The starting design was a 63-residue helical minibinder that rested its first and third helices against its target, a DUF3841 domain-containing protein from Acetoanaerobium. Every structure and every effect on binding described here was computed, not measured.

Target sequence: MKDTVTLWTRQDKRILEVLESKGRFIMDSAHIEEKQMDIAQYYLKLYNWFSDRASSHVERPSDVKYPIWCSISEEYMLRKTEDTVVLKLEVPRKNVIYFNGGRWDMVLNHMYIPRDEEDDRAFKLELKNRGINNSFTLVDGPNANFYPDLKRKIIASWDRVFEIEDWNDIFTLQANIWEIPSKWILEIEK

Starting design: MDREKMRREVRKKVRFVIEELNLDLSDEEEEEIVEELVEIAEENGLDYKEVFAFIKFVIASYL

Predicted starting complex, target first:
């Protein structure tokens, strides 16, 4: 078994200057903070949550705050655009953070991640029985202070993003890494 | 991805969120949300998979 895996990542063309000058790329939050301040704070909270939880699965370098999103499949990777490049990487298996992309989408929308369909129905029935029309405001809205048990339950469910049930499901399985050293780059599609 | 394909994929994700969270939004509001998300994607160079993170934030302005 190889001790490396092949990953693909689409990045801003400007990463090439960083790789040439510093030999290493790490993700920077400055772009998010500049674009839309309200959205940036929402993103940064969840990116911080993901980074903190992911660090227990793969040790995070001391100078890294956010991971870099990659694809495990050439067939389903993000395609190059005019302002981006696609990097094909050979990465040591121990440096890869595997997670469920569909569940990450649920975290991004403050949704409860059920263990299974029965748990999903039970959670929705619990909301109905407590007179809660929807869970939209349970994590960061007005209901968050009135139902702290539900808020904790929802956030606790987000660790399921790292539980991989089907390693062959290349539509939902995603991979992140903390950094891109130049030595990991096999190809650059410009 | 052309704009129409982006729009179709974003609409699927928006509808999923609306239905899953049981939100009371009209078809017209759904359409406005979808258009705003497509604009965010174009402005920031995002694929439809990347824009999914903005859905709750955009929806909040309609609630």
């Amino acid at each position: 078994m190889k001790d490396t895996v092949t990953l693909w990542t689409r990045q801003d063309k400007r990463i090439l200057e960083v790789l040439e000058s510093k030999g290493r790329f790490i993700m920077d939050s400055a772009h998010i903070e500049e674009k839309q301040m309200d959205i940036a704070q929402y993103y940064l909270k969840l990116y911080n949550w993901f980074s903190d939880r992911a660090s227990s699965h793969v040790e995070r370098p001391s100078d890294v705050k956010y991971p870099i999103w990659c694809s495990i499949s050439e067939e389903y990777m993000l395609r190059k655009t005019e302002d981006t490049v696609v990097l094909k990487l050979e990465v040591p298996r121990k440096n890869v953070i595997y997670f469920n992309g569909g569940r990450w989408d649920m975290v991004l929308n403050h949704m409860y991640i059920p263990r299974d369909e029965e748990d999903d129905r039970a959670f929705k029935l619990e909301l109905k029985n407590r007179g809660i029309n929807n869970s939209f405001t349970l994590v960061d809205g007005p209901n968050a202070n009135f139902y702290p048990d539900l808020k904790r339950k929802i956030i606790a469910s987000w660790d399921r993003v790292f539980e991989i049930e089907d390693w062959n499901d290349i539509f939902t399985l995603q991979a992140n890494i903390w950094e891109i050293p130049s030595k990991w780059i096999l190809e650059i599609e410009k | 991805m052309d704009r129409e394909k982006m729009r179709r994929e974003v609409r699927k994700k928006v509808r999923f969120v609306i239905e899953e969270l049981n939100l009371d939004l009209s078809d017209e509001e759904e359409e406005e949300i979808v258009e705003e998300l497509v604009e965010i994607a174009e402005e920031n160079g995002l694929d439809y998979k990347e824009v999914f993170a903005f859905i709750k934030f955009v929806i909040a302005s309609y609630l």

Binder residues L21, L23, I59, A60 and L63 gathered around F136, an aromatic residue on a target loop. The binder's third helix also lay across target I39, Y42, Y43 and N109, while its first helix covered target M111. Salt bridges joined binder K13, E20 and E50 to target D105, K124 and R10, respectively. Each swap below was made in the binder and compared with the working design, the best one up to that point.

Variant K56E was predicted to be strongly affinity-lowering. From the third helix, the lysine had lain against target Y42, N109, H110 and F136 and donated a hydrogen bond to the F136 backbone. Glutamate is shorter, carries the opposite charge and cannot donate that bond. These differences may explain the loss, but the variant could not be placed reliably on the target.

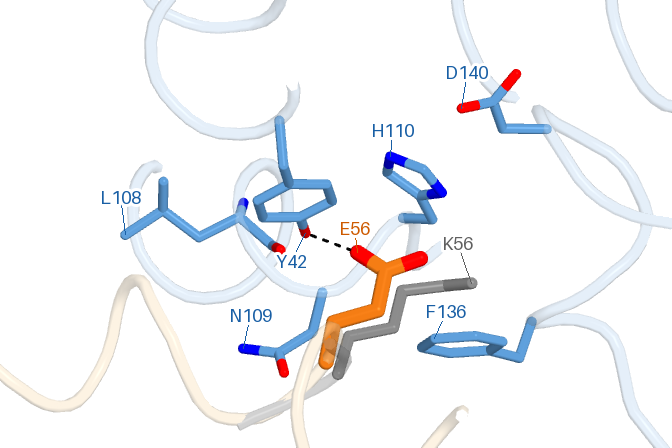
K56E near target Y42, N109, H110 and F136, with the old side chain gray, the new one orange and target residues blue. Throughout, dashed lines are the polar contacts of just the one model drawn; the text counts only contacts that most of the models share.

When E50R was applied to the binder, predicted binding went down. This third-helix glutamate had paired with target R10 and touched target L78. An arginine would replace that attraction with repulsion between positive charges, a likely cause, although no trustworthy bound structure emerged to confirm it.

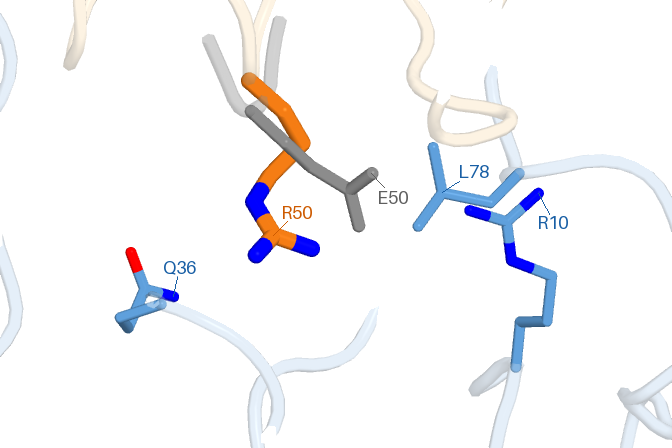
E50R beside target R10, Q36 and L78.

The L21H variant's predicted affinity rose above that of the working design. Leucine, at the end of the first helix, had offered only nonpolar contact with target M111 and F136. Histidine kept both neighbors and added hydrogen bonds to target S135 and the backbones of target N109 and F136. Its ring can both pack and hydrogen-bond, which apparently suited a site where greasy side chains lie beside exposed backbone. Binder F16 and V17 also gained contact with target M106 and N109, respectively. L21H was carried forward.

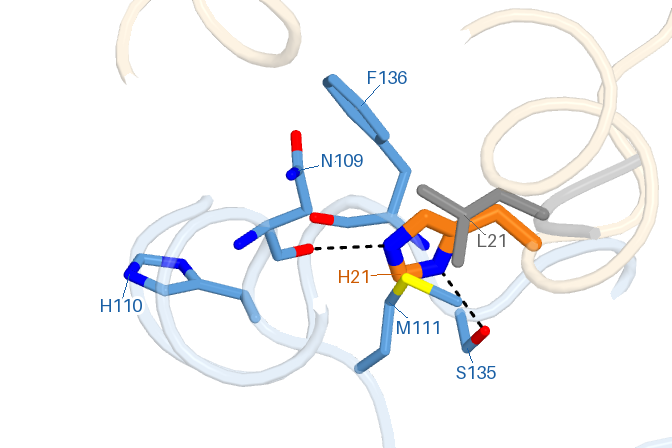
L21H among target N109, M111, S135 and F136.

Variant A60I was modelled as sharply affinity-lowering. Both alanine and isoleucine touched target F136 from the third helix, so the contacts alone did not explain the drop. One possibility is that the space beside the aromatic ring fitted a methyl group but was too tight for a branched side chain.

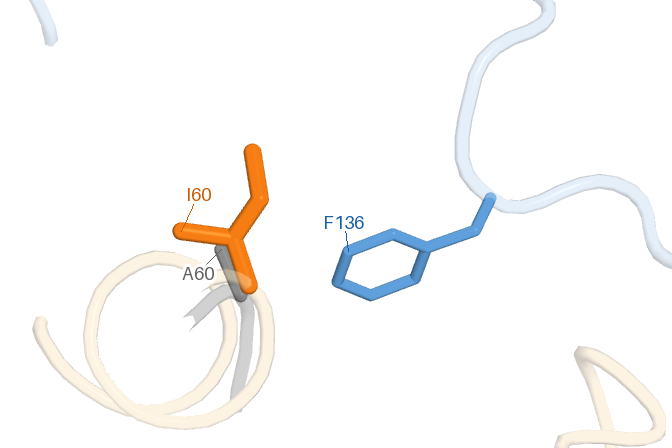
A60I next to target F136.

With F54H applied, computed binding went up. Histidine leaned on target I39 from the third helix, as phenylalanine had, and the contact changes lay elsewhere. The backbone of binder G45 bonded to target K35, binder D47 paired with target R10, and binder A53 met target L108, while binder K49 lost a bond to the target Y76 backbone. The smaller, more polar ring may have let the binder settle differently. F54H joined the working design.

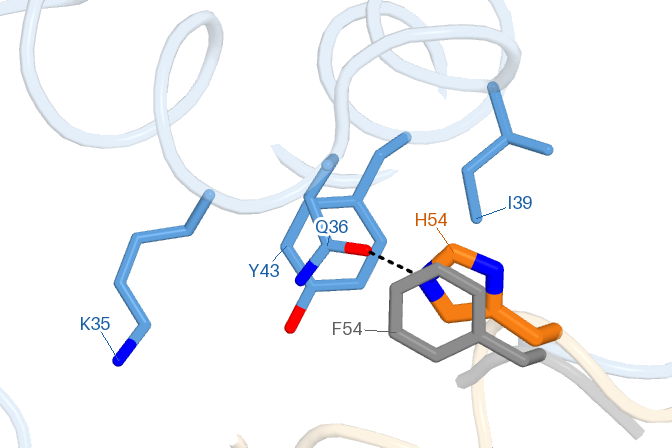
F54H with target K35, Q36, I39 and Y43.

The F57L variant's expected affinity stayed about level with the working design. Leucine preserved this third-helix position's contacts with target I39 and Y42, suggesting that an aromatic ring was unnecessary there. Binder K56 regained its bond to the target F136 backbone, while the links from binder G45 and D47 to target K35 and R10 disappeared. The swap was not kept.

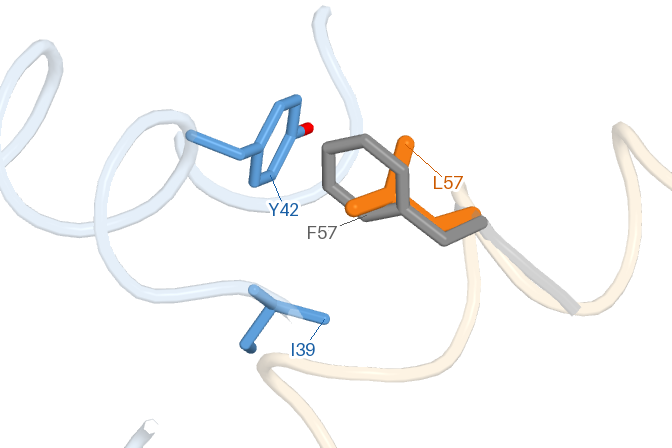
F57L against target I39 and Y42.

Variant N22Y came out as affinity-lowering in the prediction. Asparagine, in the loop after the first helix, had hydrogen-bonded to the backbone of target N133. Tyrosine gave up that bond and lay against target K124, L127 and N134. Touching more surface apparently did not repay the loss of a well-placed polar contact.

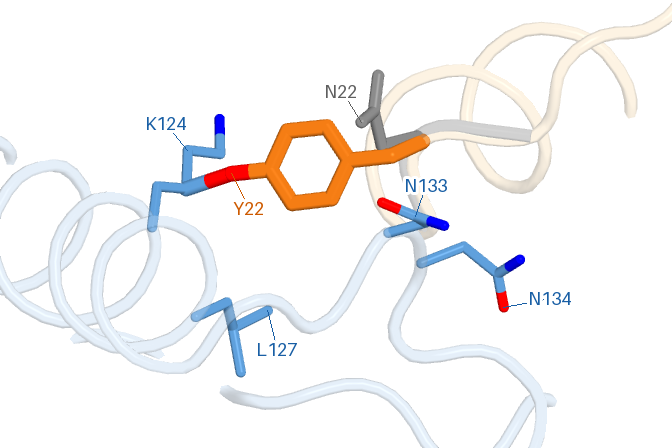
N22Y near target K124, L127, N133 and N134.

When K56S was introduced, predicted binding fell steeply. In the working design, lysine reached target Y42 and H110 and formed a salt bridge with target D140. Serine hydrogen-bonded to target N109 and still touched target F136, but lost those other partners, and contacts shifted around binder residues 45 to 50. It was probably too short to span the site.

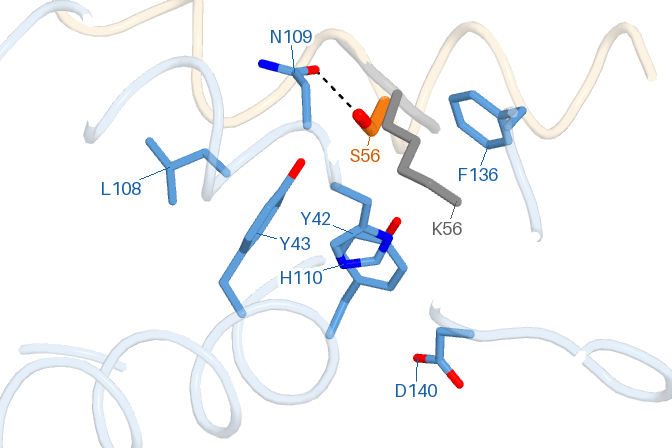
K56S among target Y42, N109, H110, F136 and D140.

For the design combining H21S, N22Y, N44L and F57V, modelled affinity sank far below the working design. Serine kept its backbone bonds with target S135 but lost histidine's bonds to the target N109 and F136 backbones and its contact with target M111. Tyrosine again gave up the bond to target N133. Binder L44 still met target M37, and binder V57 still met target I39 and Y42. The losses at positions 21 and 22 are plausible causes, though only N22Y had been shown to hurt alone.

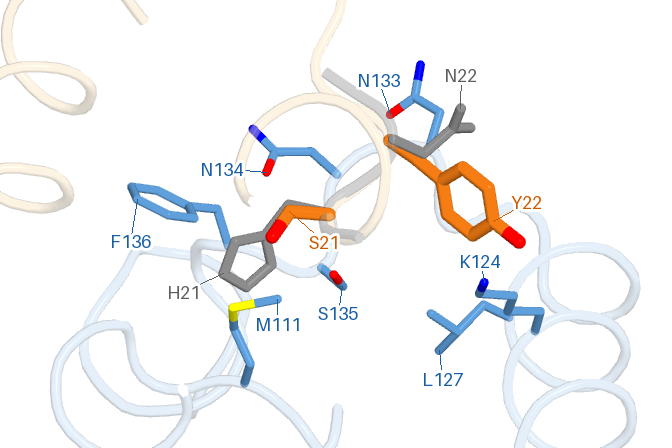
H21S and N22Y with target M111, K124, N133, S135 and F136.

Variant E20A was predicted to be affinity-preserving. The first-helix glutamate had formed a salt bridge with target K124, but it also sat near the negative charge of target D120. Alanine removed both interactions and still touched target M111, so the attraction and repulsion may have roughly cancelled. The working design retained glutamate.

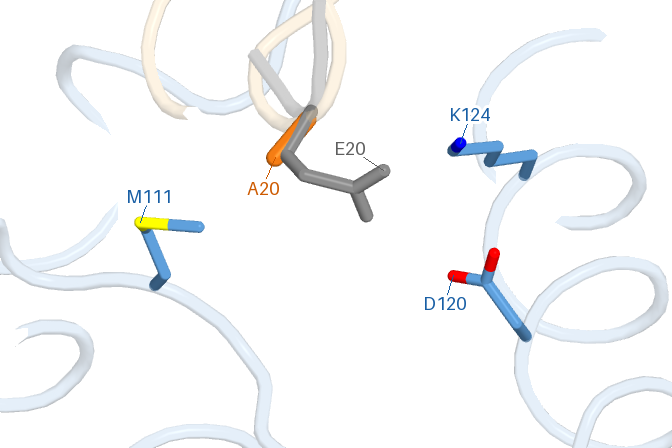
E20A beside target M111, D120 and K124.

With V17L in the binder, computed binding dropped heavily. Valine had rested against target N109 from the first helix, and the leucine variant gave no dependable bound arrangement. Leucine is longer and branches farther from the backbone, so it may have crowded either the interface or the binder's own core.

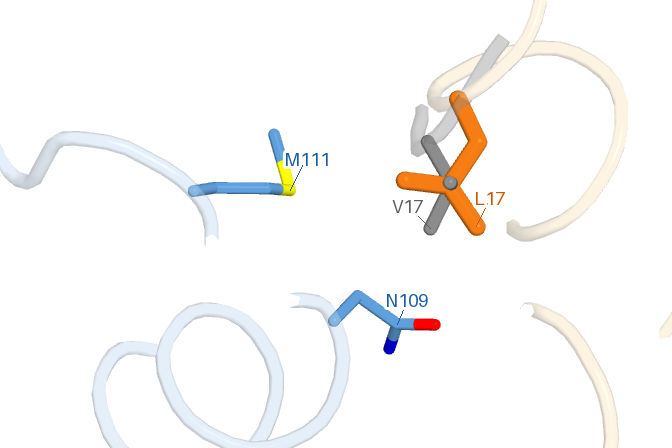
V17L near target N109 and M111.

The K56L variant's predicted affinity fell far below that of the working design. Leucine maintained contact with target N109, H110 and F136, but lost target Y42 and the salt bridge to target D140. Binder I59 also came away from target F136. Together with the glutamate and serine results, this suggested that the site needed a long side chain with a hydrogen-bond donor at its tip.

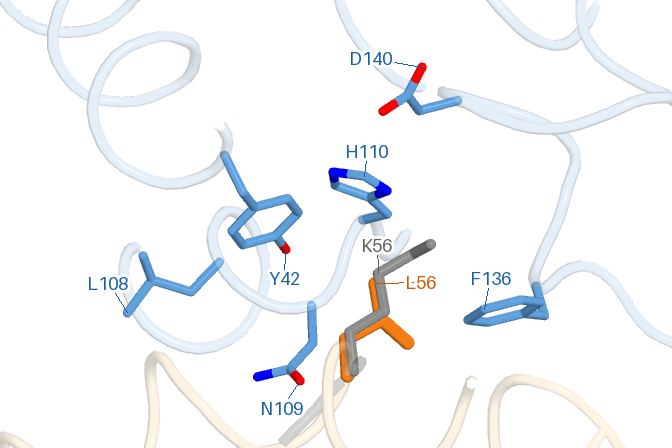
K56L with target Y42, N109, H110, F136 and D140.

Variant K49R was computed to be affinity-enhancing. Near the start of the third helix, lysine had only grazed target Q174. Arginine hydrogen-bonded to the backbone of target Y76, probably helped by its longer reach and broad donor group, and binder E50 regained contact with target L78. Binder G45 and L46 let go of target K35, and binder D47 of target R10, so those links appeared dispensable. K49R was carried forward.

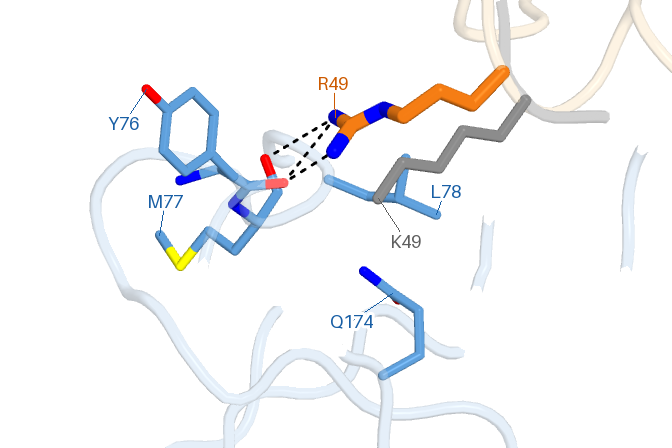
K49R beside target Y76, M77, L78 and Q174.

When F16E, E20G, K56Y and F57P were applied together, predicted binding went up. Tyrosine at 56 gave up the salt bridge to target D140 but kept target N109, H110 and F136 as neighbors, reached target Y42 and bonded to the F136 backbone. That fitted the idea of a long side chain ending in a donor. Proline at 57 still touched target I39 and Y42, although proline often strains a helix.

On the first helix, binder E16 lost phenylalanine's contact with target M106, binder G20 shed both of glutamate's charge interactions, and each only brushed target M111. None of these swaps was tested alone, so the gain belonged to the set, and all four entered the working design.

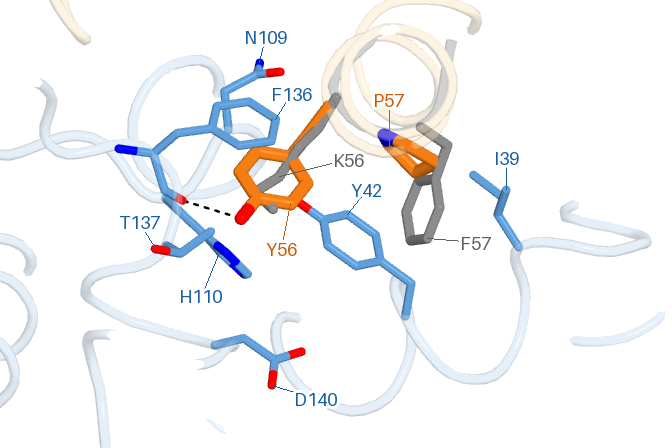
K56Y and F57P among target I39, Y42, N109, H110, F136 and D140.

The L23I variant's modelled affinity remained about even with the working design. Leucine, in the loop after the first helix, had touched target N134 and F136, whereas isoleucine touched only F136. The N134 contact therefore seemed to contribute little. Leucine stayed.

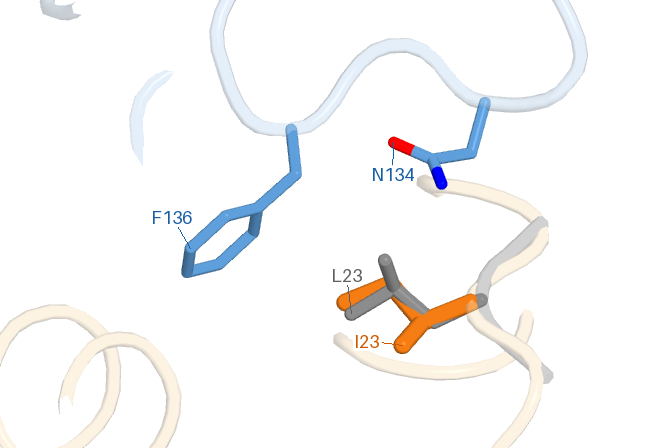
L23I next to target N134 and F136.

Variant G20H was expected to be affinity-preserving. Glycine had made only glancing contact with target M111, K124 and S135. Histidine lay against target M111 and Y112 and hydrogen-bonded to the Y112 backbone. These additions brought no clear benefit, for reasons the contacts did not reveal, and the swap was set aside.

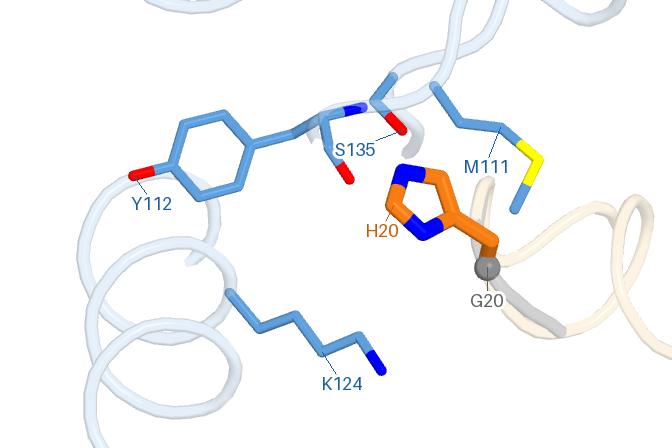
G20H near target M111, Y112, K124 and S135.

With G20A applied, predicted binding stayed flat. Alanine's methyl group restored fuller contact with target M111, and alanine generally favors a helix more than glycine does. As with the other single swaps here, position 20 seemed largely indifferent to its side chain, and glycine remained.

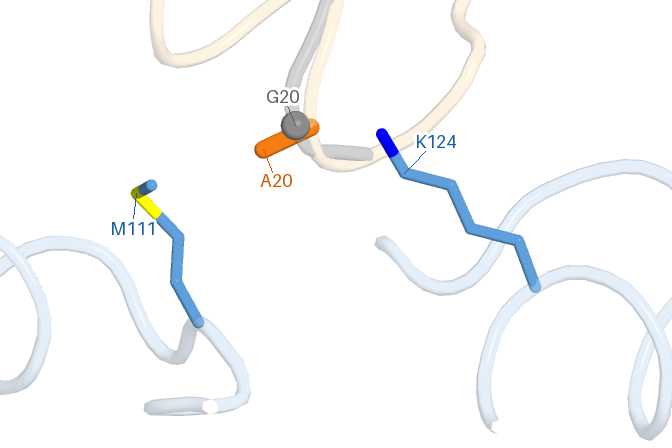
G20A beside target M111 and K124.

The N44G variant's computed affinity held roughly level with the working design. Asparagine in the second helix had rested on target M37, while glycine only skimmed target K35 and M37. Removing the side chain at little cost suggested a peripheral contact. The swap was not adopted.

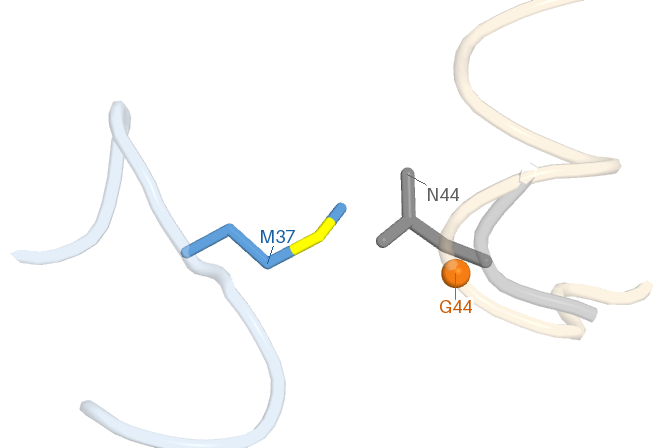
N44G next to target M37.

The best design overall carried F16E, E20G, L21H, K49R, F54H, K56Y and F57P. It was predicted to bind far better than the starting design, and its interface was modelled with confidence.

Final design: MDREKMRREVRKKVREVIEGHNLDLSDEEEEEIVEELVEIAEENGLDYREVFAHIYPVIASYL

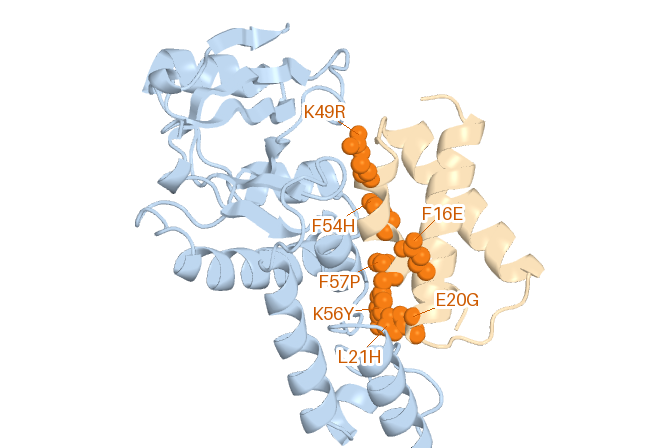
The whole final complex, with the target pale blue, the binder pale orange and side chains that differ from the start as orange spheres.

Taken together, the predictions favored a binder that surrounded target F136 with nonpolar side chains while hydrogen-bonding to the nearby backbone. Binder L23, I59, L63 and a small A60 supplied the nonpolar surface, and binder H21 and N22 supplied bonds to the target's 133 to 136 loop. Binder position 56 appeared to need length and a donor at the tip, from lysine or, in the company of other swaps, tyrosine. At the other end of the interface, the predictions favored binder R49 reaching the target Y76 backbone, an acidic residue at 50 facing target R10 and K35, and histidine over phenylalanine at 54 beside target I39.

Binder positions 20, 44 and 57 tolerated change, as did 23 with a similar nonpolar residue. The predictions argued against extra bulk at binder 17 or 60, a positive charge at 50, and a short, acidic or purely nonpolar side chain at 56. They also disfavored designs that gave up the hydrogen bonds from positions 21 and 22 to the target backbone, even when a replacement touched more of the surface.